# Reshaping a nanobody against ketosteroid isomerase

Our target was ketosteroid isomerase from Actinomycetes: MIDNATRLIMGDNTDRVADLYAEPTYVLHPLQPDIPPLITHDDFRRHGAALLERMGRPDSHRAVDIVVHATIDPELVVTEFRYETTLNGVIMVTPCVWVTRVREGRVVEARDYNGEPRPSGPTPGTR

Our starting binder was this nanobody, numbered sequentially along its chain: EVQLVESGGGLVQPGGSLRLSCAASDYSFSNFLVGWYRQAPGKGREFVAAISNDGYTSYADSVKGRFTISRDNSKNTVYLQMNSLRAEDTAVYYCAARDLSGGGTDYWGQGTQVTVSS

In silico complex, binder last:
């Protein structure tokens, strides 16, 4: 789910927005308050397109070190992960925590706490 | 328990206008995400428009530029202004609301008929 949502945001898997998110949904980015709530599937497509226009398509963008925490509310999950984004040869790492309400297999509400991207150290692929 | 009541449906000629209303009987809408869906005969229910508790709006592509969703929290009501109506807009229109302040419970109205015919 996180991998597919990650690809959707970067303009990949756009046909799968209906599989991942309800319509309407309510997805907030509390650490980037200039991003309006994403409510419709088209809002997600426009958000991804705007990111690609501003920053360009990265060489890679993926979610790694994914840890999922169930809560006492069976619909509500907390997911910790990091984005690893390679753009123009630079690897950026973004720590993330998403608080997500899932109903009938689709996201109906979310708060996506995406931290500040920071340059990474040596590339992990040499291991 | 939240009860949603739609009103404002009816018969209208192509190019005409209608305004739908959705009101909650016992509760303030101020913390709800409110949306409109429609279902034409023989088709599935489709999303039309939504408005968040903070007033952000979003629309299906088929209605952009013709329909406007708005809310008046003093009247505890959400409106769908439908302009430039076409035959393909003929459907039963449903109000739906999601409580954003708690467990995210969804509520649905009974629907109101909109018919666009010459």
């Amino acid at each position: 789910m996180i991998d597919n949502a990650t690809r959707l945001i970067m303009g990949d898997n756009t046909d799968r927005v209906a599989d991942l998110y309800a319509e309407p949904t309510y997805v907030l980015h509390p650490l980037q308050p200039d991003i309006p709530p994403l409510i419709t599937h088209d809002d997600f497509r426009r958000h991804g397109a705007a990111l690609l226009e501003r920053m360009g398509r990265p060489d890679s963008h993926r979610a790694v070190d994914i840890v999922v925490h169930a809560t006492i509310d069976p619909e509500l999950v907390v997911t910790e992960f990091r984005y690893e984004t390679t753009l123009n040869g630079v690897i950026m790492v973004t720590p993330c925590v998403w608080v997500t309400r899932v109903r009938e297999g689709r996201v109906v509400e979310a708060r996506d706490y995406n931290g500040e991207p920071r340059p990474s150290g040596p590339t992990p692929g040499t291991r | 328990e939240v009860q949603l009541v739609e009103s404002g449906g009816g018969l209208v000629q192509p190019g005409g206008s209608l305004r739908l209303s959705c009101a909650a009987s016992d509760y303030s809408f101020s913390n709800f995400l409110v949306g409109w869906y429609r279902q034409a005969p023989g088709k599935g229910r489709e999303f039309v428009a939504a408005i968040s508790n903070d007033g952000y709006t979003s629309y299906a592509d088929s209605v952009k530029g013709r329909f406007t969703i708005s809310r008046d929290n003093s009247k505890n009501t959400v409106y769908l202004q439908m302009n430039s109506l076409r035959a393909e807009d003929t459907a039963v229109y449903y109000c739906a609301a999601r409580d954003l302040s708690g467990g995210g419970t969804d509520y649905w109205g009974q629907g109101t008929q909109v018919t666009v015919s010459s």

All structures and binding effects here were computed rather than measured, so take them as predictions.

## S52A + R98S

Let's begin with S52A + R98S, which scored below the starting nanobody. The binder's S52, in CDR2, had rested against target Y26, while its R98, in CDR3, had hydrogen-bonded to the target backbone at P24 and V108. Serine was probably too short to reach those partners, but the variant had no reliable pose to inspect.

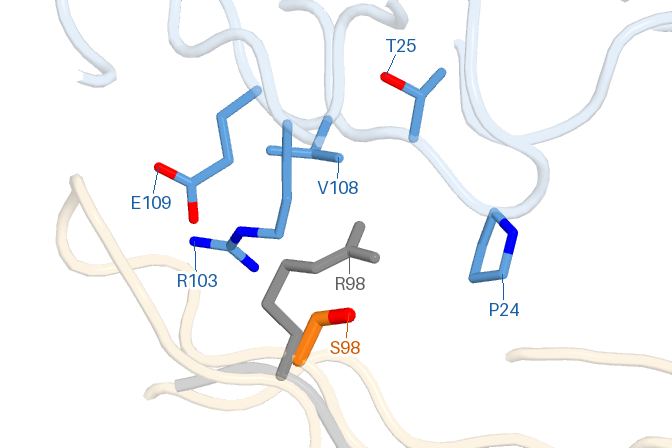
R98S overlaid on the earlier pose near target P24 and V108, with the old side chain gray, the new one orange and target residues blue. Only one of the repeated predictions is pictured each time, with dashes for its possible hydrogen bonds; the description keeps to bonds found in a majority of the models.

## L33F + S58Y + R98N

L33F + S58Y + R98N was predicted to be harmful. In CDR1, binder L33 had nestled against target P24, Y26 and I39, and in CDR2, S58 had hydrogen-bonded to target T40 and D43. No convincing complex emerged. Aromatic rings may have crowded these sites, while asparagine lacked arginine's reach.

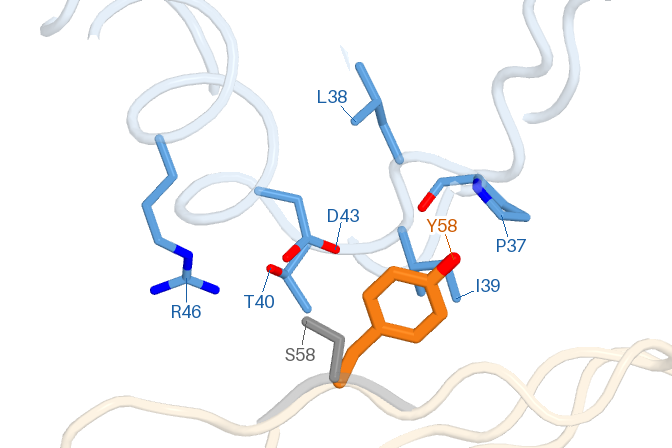
S58Y laid onto the earlier pose beside target I39, T40 and D43.

## Y56V + D99N

With Y56V + D99N, predicted affinity was lower. The binder's Y56, in CDR2, had lain against target P36 and P37, whereas its D99 had only grazed target E109. Aromatic rings pair well with prolines, so losing one plausibly mattered, though the new pose was uncertain.

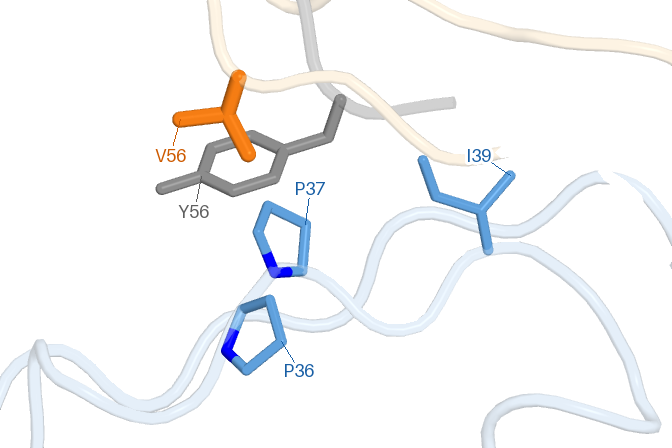
Y56V beside target P36, P37 and I39.

## S52D + G103N

S52D + G103N scored above the start and became the working design. Binder D52 kept serine's contact with target Y26 and added a hydrogen bond, a natural pairing of carboxylate and tyrosine hydroxyl. In CDR3, N103 lost glycine's backbone hydrogen bond to target R103 and merely brushed the surface. That made aspartate the likelier contributor, although the two substitutions came together.

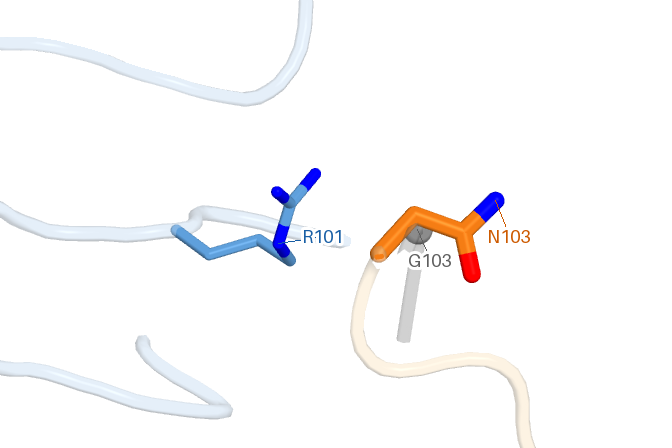
G103N near target R101.

## D52F + S58D

Predicted affinity was much lower for D52F + S58D, and no dependable pose was found. Phenylalanine could not supply the hydrogen bond to target Y26, and aspartate at binder position 58 would have faced a like charge in target D43. Either could have contributed.

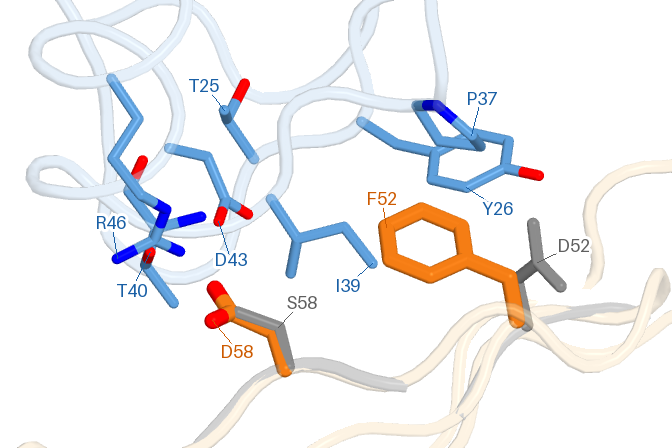
D52F + S58D overlaid on the earlier pose, with target Y26, T40 and D43.

## R98S + G104E + D106F

Next came R98S + G104E + D106F, which scored far below the working design. These CDR3 residues had formed a polar network: R98 bonded to the target backbone, while the G104 backbone and a D106 salt bridge held target R103. Disturbing them together may explain why the variant could not be placed reliably.

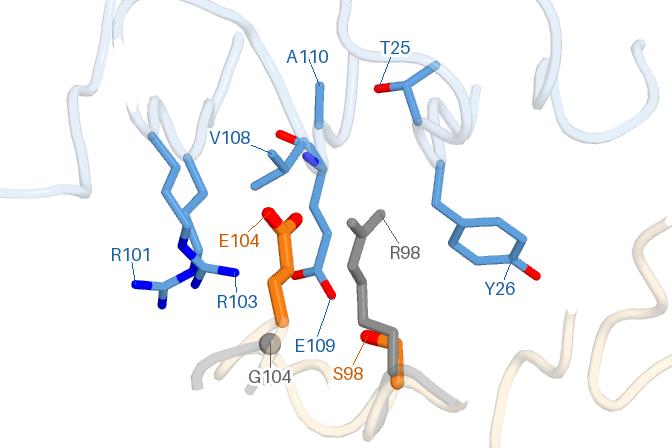
G104E and R98S on the earlier pose, near target R103, V108 and E109.

## L33Y + L100I + D106Y

L33Y + L100I + D106Y was predicted to be very harmful, leaving the pose unresolved. Both binder leucines had leaned on target Y26, and a bulkier or differently branched side chain may have fitted poorly around that ring. D106Y also removed the charge that had paired with target R103.

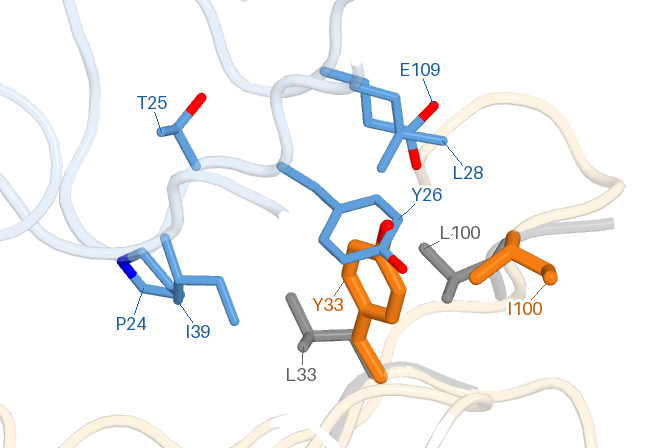
L33Y and L100I superimposed on the earlier pose around target P24, Y26 and I39.

## S28T + D52S

For S28T + D52S, predicted affinity was lower. Binder position 28, in CDR1, made no lasting contact either way. Restoring serine at 52 kept contact with target Y26 but lost the hydrogen bond, and binder L33 also slipped off that ring. This supported a role for D52, although other contacts shifted too.

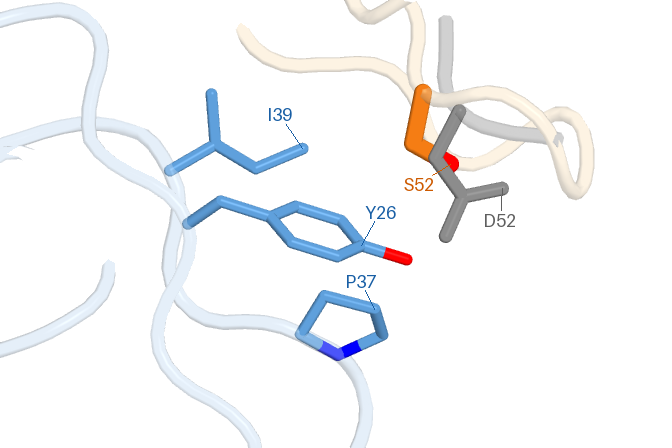
D52S beside target Y26, P37 and I39.

## S58D + D106A

S58D + D106A scored below the working design. Binder D58 still touched target I39, but it gave up serine's hydrogen bonds to T40 and D43 and sat close to the negative charge of D43. Meanwhile, binder A106 lost the salt bridge to target R103. The variant had apparently gained a repulsion and lost an attraction.

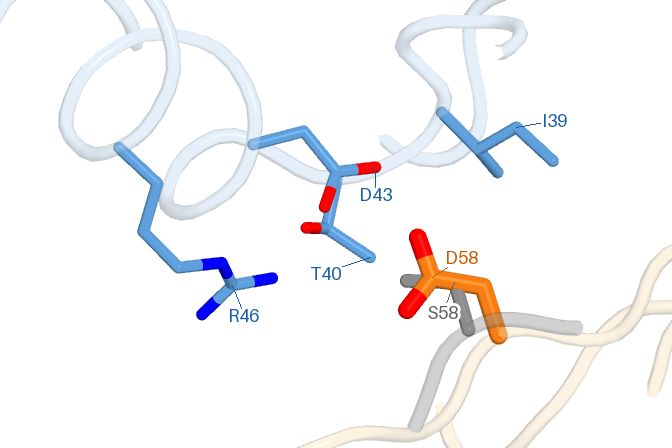
S58D among target I39, T40, D43 and R46.

## A50V + G104N

The pair A50V + G104N was predicted to be harmful. In CDR2, valine made fuller contact with target I39 than alanine had. In CDR3, however, N104 lost glycine's backbone hydrogen bond to target R103. Perhaps that bond counted for more than the added hydrophobic contact.

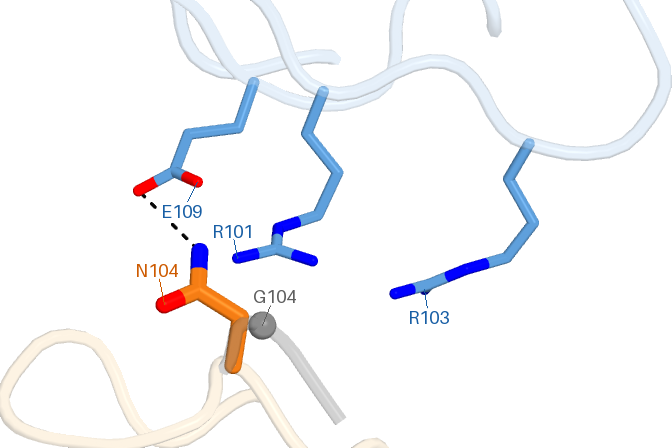
G104N near target R101, R103 and E109.

## S58Q + G104W

S58Q + G104W gave a lower predicted affinity. Binder Q58 kept a hydrogen bond to target D43 but not to T40. Binder W104 preserved the backbone bond to target R103 and spread over target Y26, R101 and E109, while binder R98 lost touch with E109. With gains and losses mixed, the contacts did not clearly explain the result.

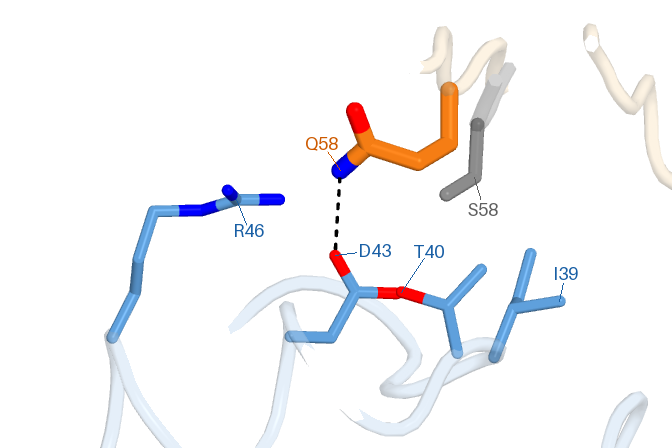
S58Q beside target I39, T40 and D43.

## D52S + N103P

D52S + N103P scored far below the working design and yielded no trustworthy pose. Serine removed the carboxylate that had bonded to target Y26. Binder N103 had hardly touched the target, so any harm from proline probably came through restricting the shape of CDR3.

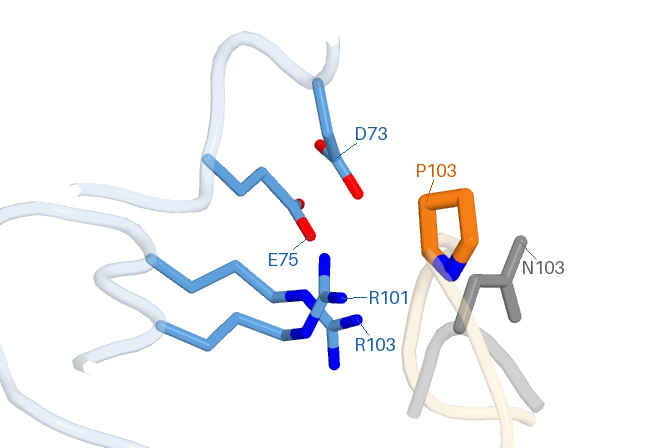
N103P near target E75, R101 and R103.

## D52N + L100K + N103G

Predicted affinity was lower with D52N + L100K + N103G, and the nanobody adopted a different pose. Binder positions 52 and 100 both left target Y26: N52 bonded to the backbone of target E23 and touched P24, while K100 only skimmed E23. Binder G103 made no consistent contact. Leaving the tyrosine may have been the cost.

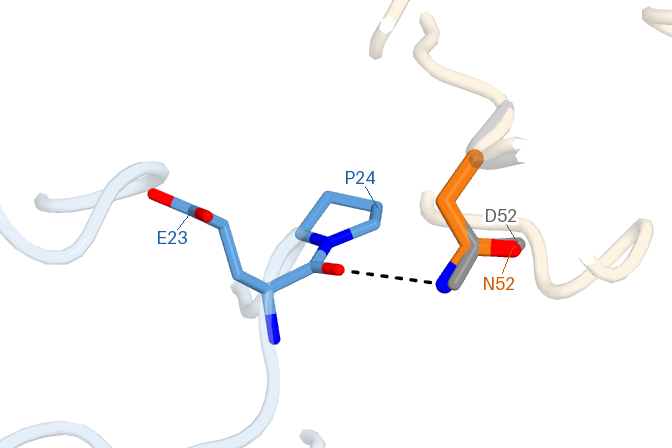
D52N near target E23 and P24, with the old binder laid onto the new pose.

## D52S + Y56G + N103P

D52S + Y56G + N103P was predicted to be strongly harmful, with no credible pose. Glycine removed the binder ring that had covered target P36, P37 and I39. But remember that the other two substitutions had already fared very badly together, so we could not assign glycine its share.

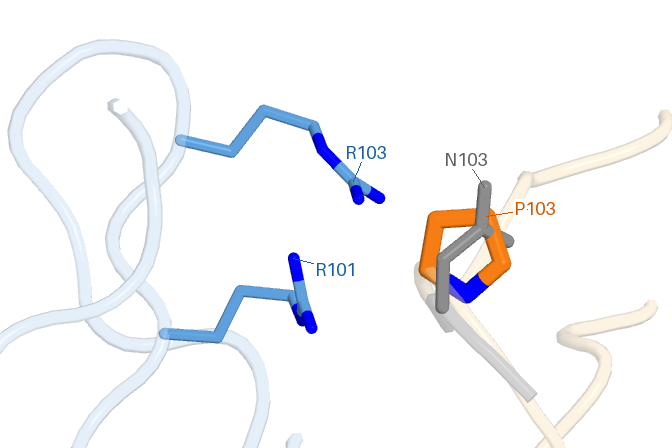
N103P beside target R101 and R103.

## N53P + Y59S

N53P + Y59S was predicted to be helpful, and both CDR2 substitutions joined the working design. Binder position 53 only brushed target Y26 before and after, and S59 made a glancing contact with target T40 where tyrosine had made no steady one. These contacts did not explain the gain; an effect on loop shape was one possibility.

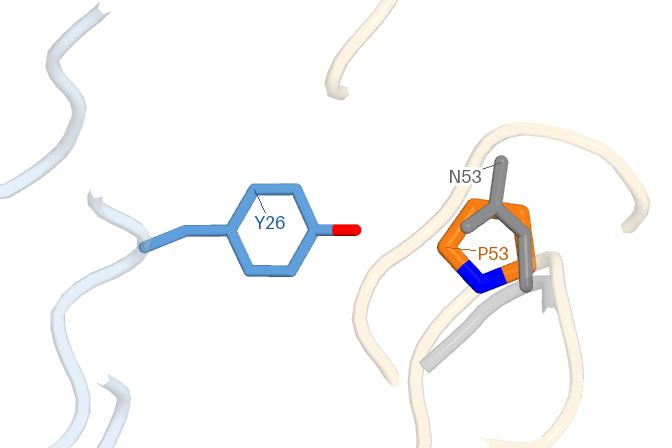
N53P beside target Y26.

## Y56D + S58D + N103P

Against this new working design, Y56D + S58D + N103P had a much lower predicted affinity and no well-defined pose. The binder lost its ring against the target prolines and gained an acid where serine had bonded to target D43. Proline may also have disturbed the backbone hydrogen bond that binder N103 by then made to target R103.

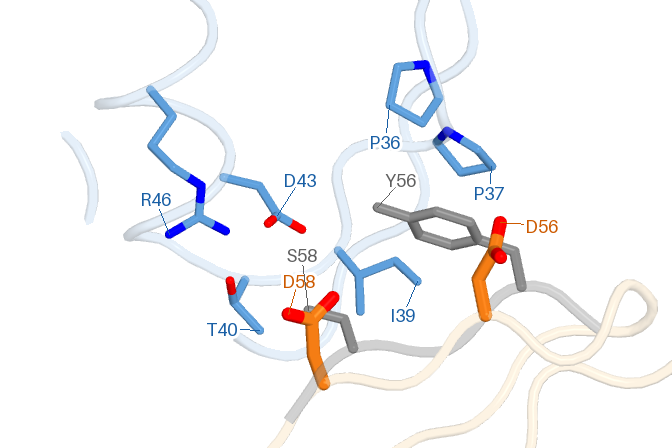
S58D and Y56D on the earlier pose, near target P36, P37 and D43.

## Y56W + R98Y + D106E

Y56W + R98Y + D106E scored above the working design and was carried forward. Binder W56 let go of target I39 but stayed against P36 and P37, adding a hydrogen bond to the P37 backbone, as an indole NH can.

Binder Y98 traded arginine's bonds to the target backbone for close contact and a hydrogen bond with target E109. It also removed a positive charge near target R103, perhaps offsetting the salt bridge lost with D106E. Nearby, the binder's G102 backbone gained a bond to target R101, while N103 lost its bond to target R103. No single substitution could take the credit.

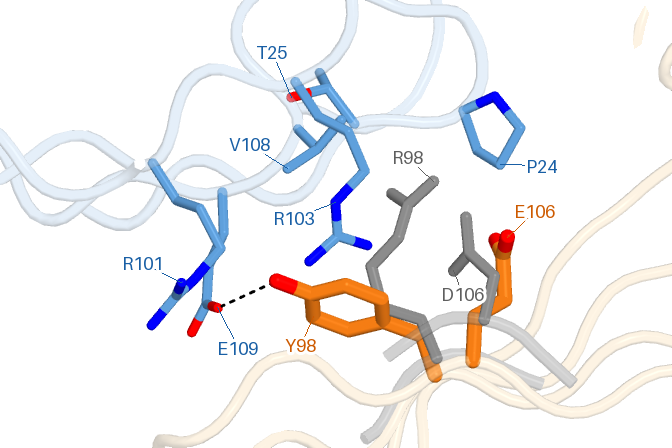
R98Y and D106E near target R103, V108 and E109.

## A50S + W56M

A50S + W56M was predicted to be very harmful, and the binder found no reliable placement. Methionine offered neither tryptophan's flat face for target P36 and P37 nor its hydrogen-bond donor. Serine at binder position 50 may also have been a poor neighbor for hydrophobic target I39.

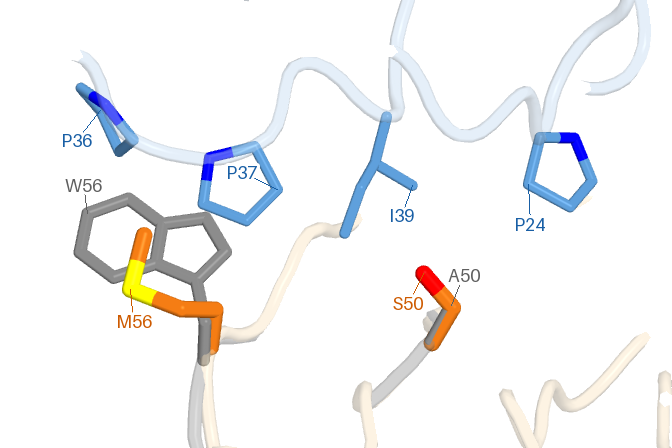
W56M and A50S overlaid on the earlier pose beside target P36, P37 and I39.

## S52D + N53P + Y56W + Y59S + R98Y + G103N + D106E

The best design carried these substitutions and scored far above the start, with moderate confidence in its modeled interface.

Its sequence was: EVQLVESGGGLVQPGGSLRLSCAASDYSFSNFLVGWYRQAPGKGREFVAAIDPDGWTSSADSVKGRFTISRDNSKNTVYLQMNSLRAEDTAVYYCAAYDLSGNGTEYWGQGTQVTVSS

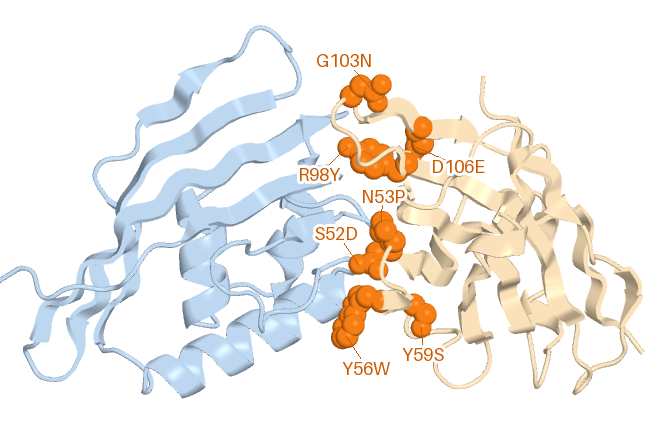
The whole final complex, with the target pale blue, the binder pale orange and side chains that differ from the start as orange spheres.

So what did the predictions favor? Around target Y26, they favored binder leucines at 33 and 100 and a hydrogen-bonding aspartate at 52. Over target P36 and P37, they favored an aromatic ring at binder position 56, with tryptophan in the best design. At binder position 58, a small, neutral serine suited target T40 and D43.

In CDR3, the preferred arrangement set Y98 against target E109 and let the G102 and G104 backbones bond to target R101 and R103. The salt bridge from binder position 106 was dispensable in that setting. The framework also supplied contacts, never tested by substitution: Y37 and F47 lay against target P24, and K64 formed a salt bridge with target D42.

The predictions disfavored variants with an acid at binder position 58, a nonaromatic residue at 56, a short polar residue at 98, proline at 103 or a replacement for G104. Because every variant combined substitutions, each of these preferences remained an inference.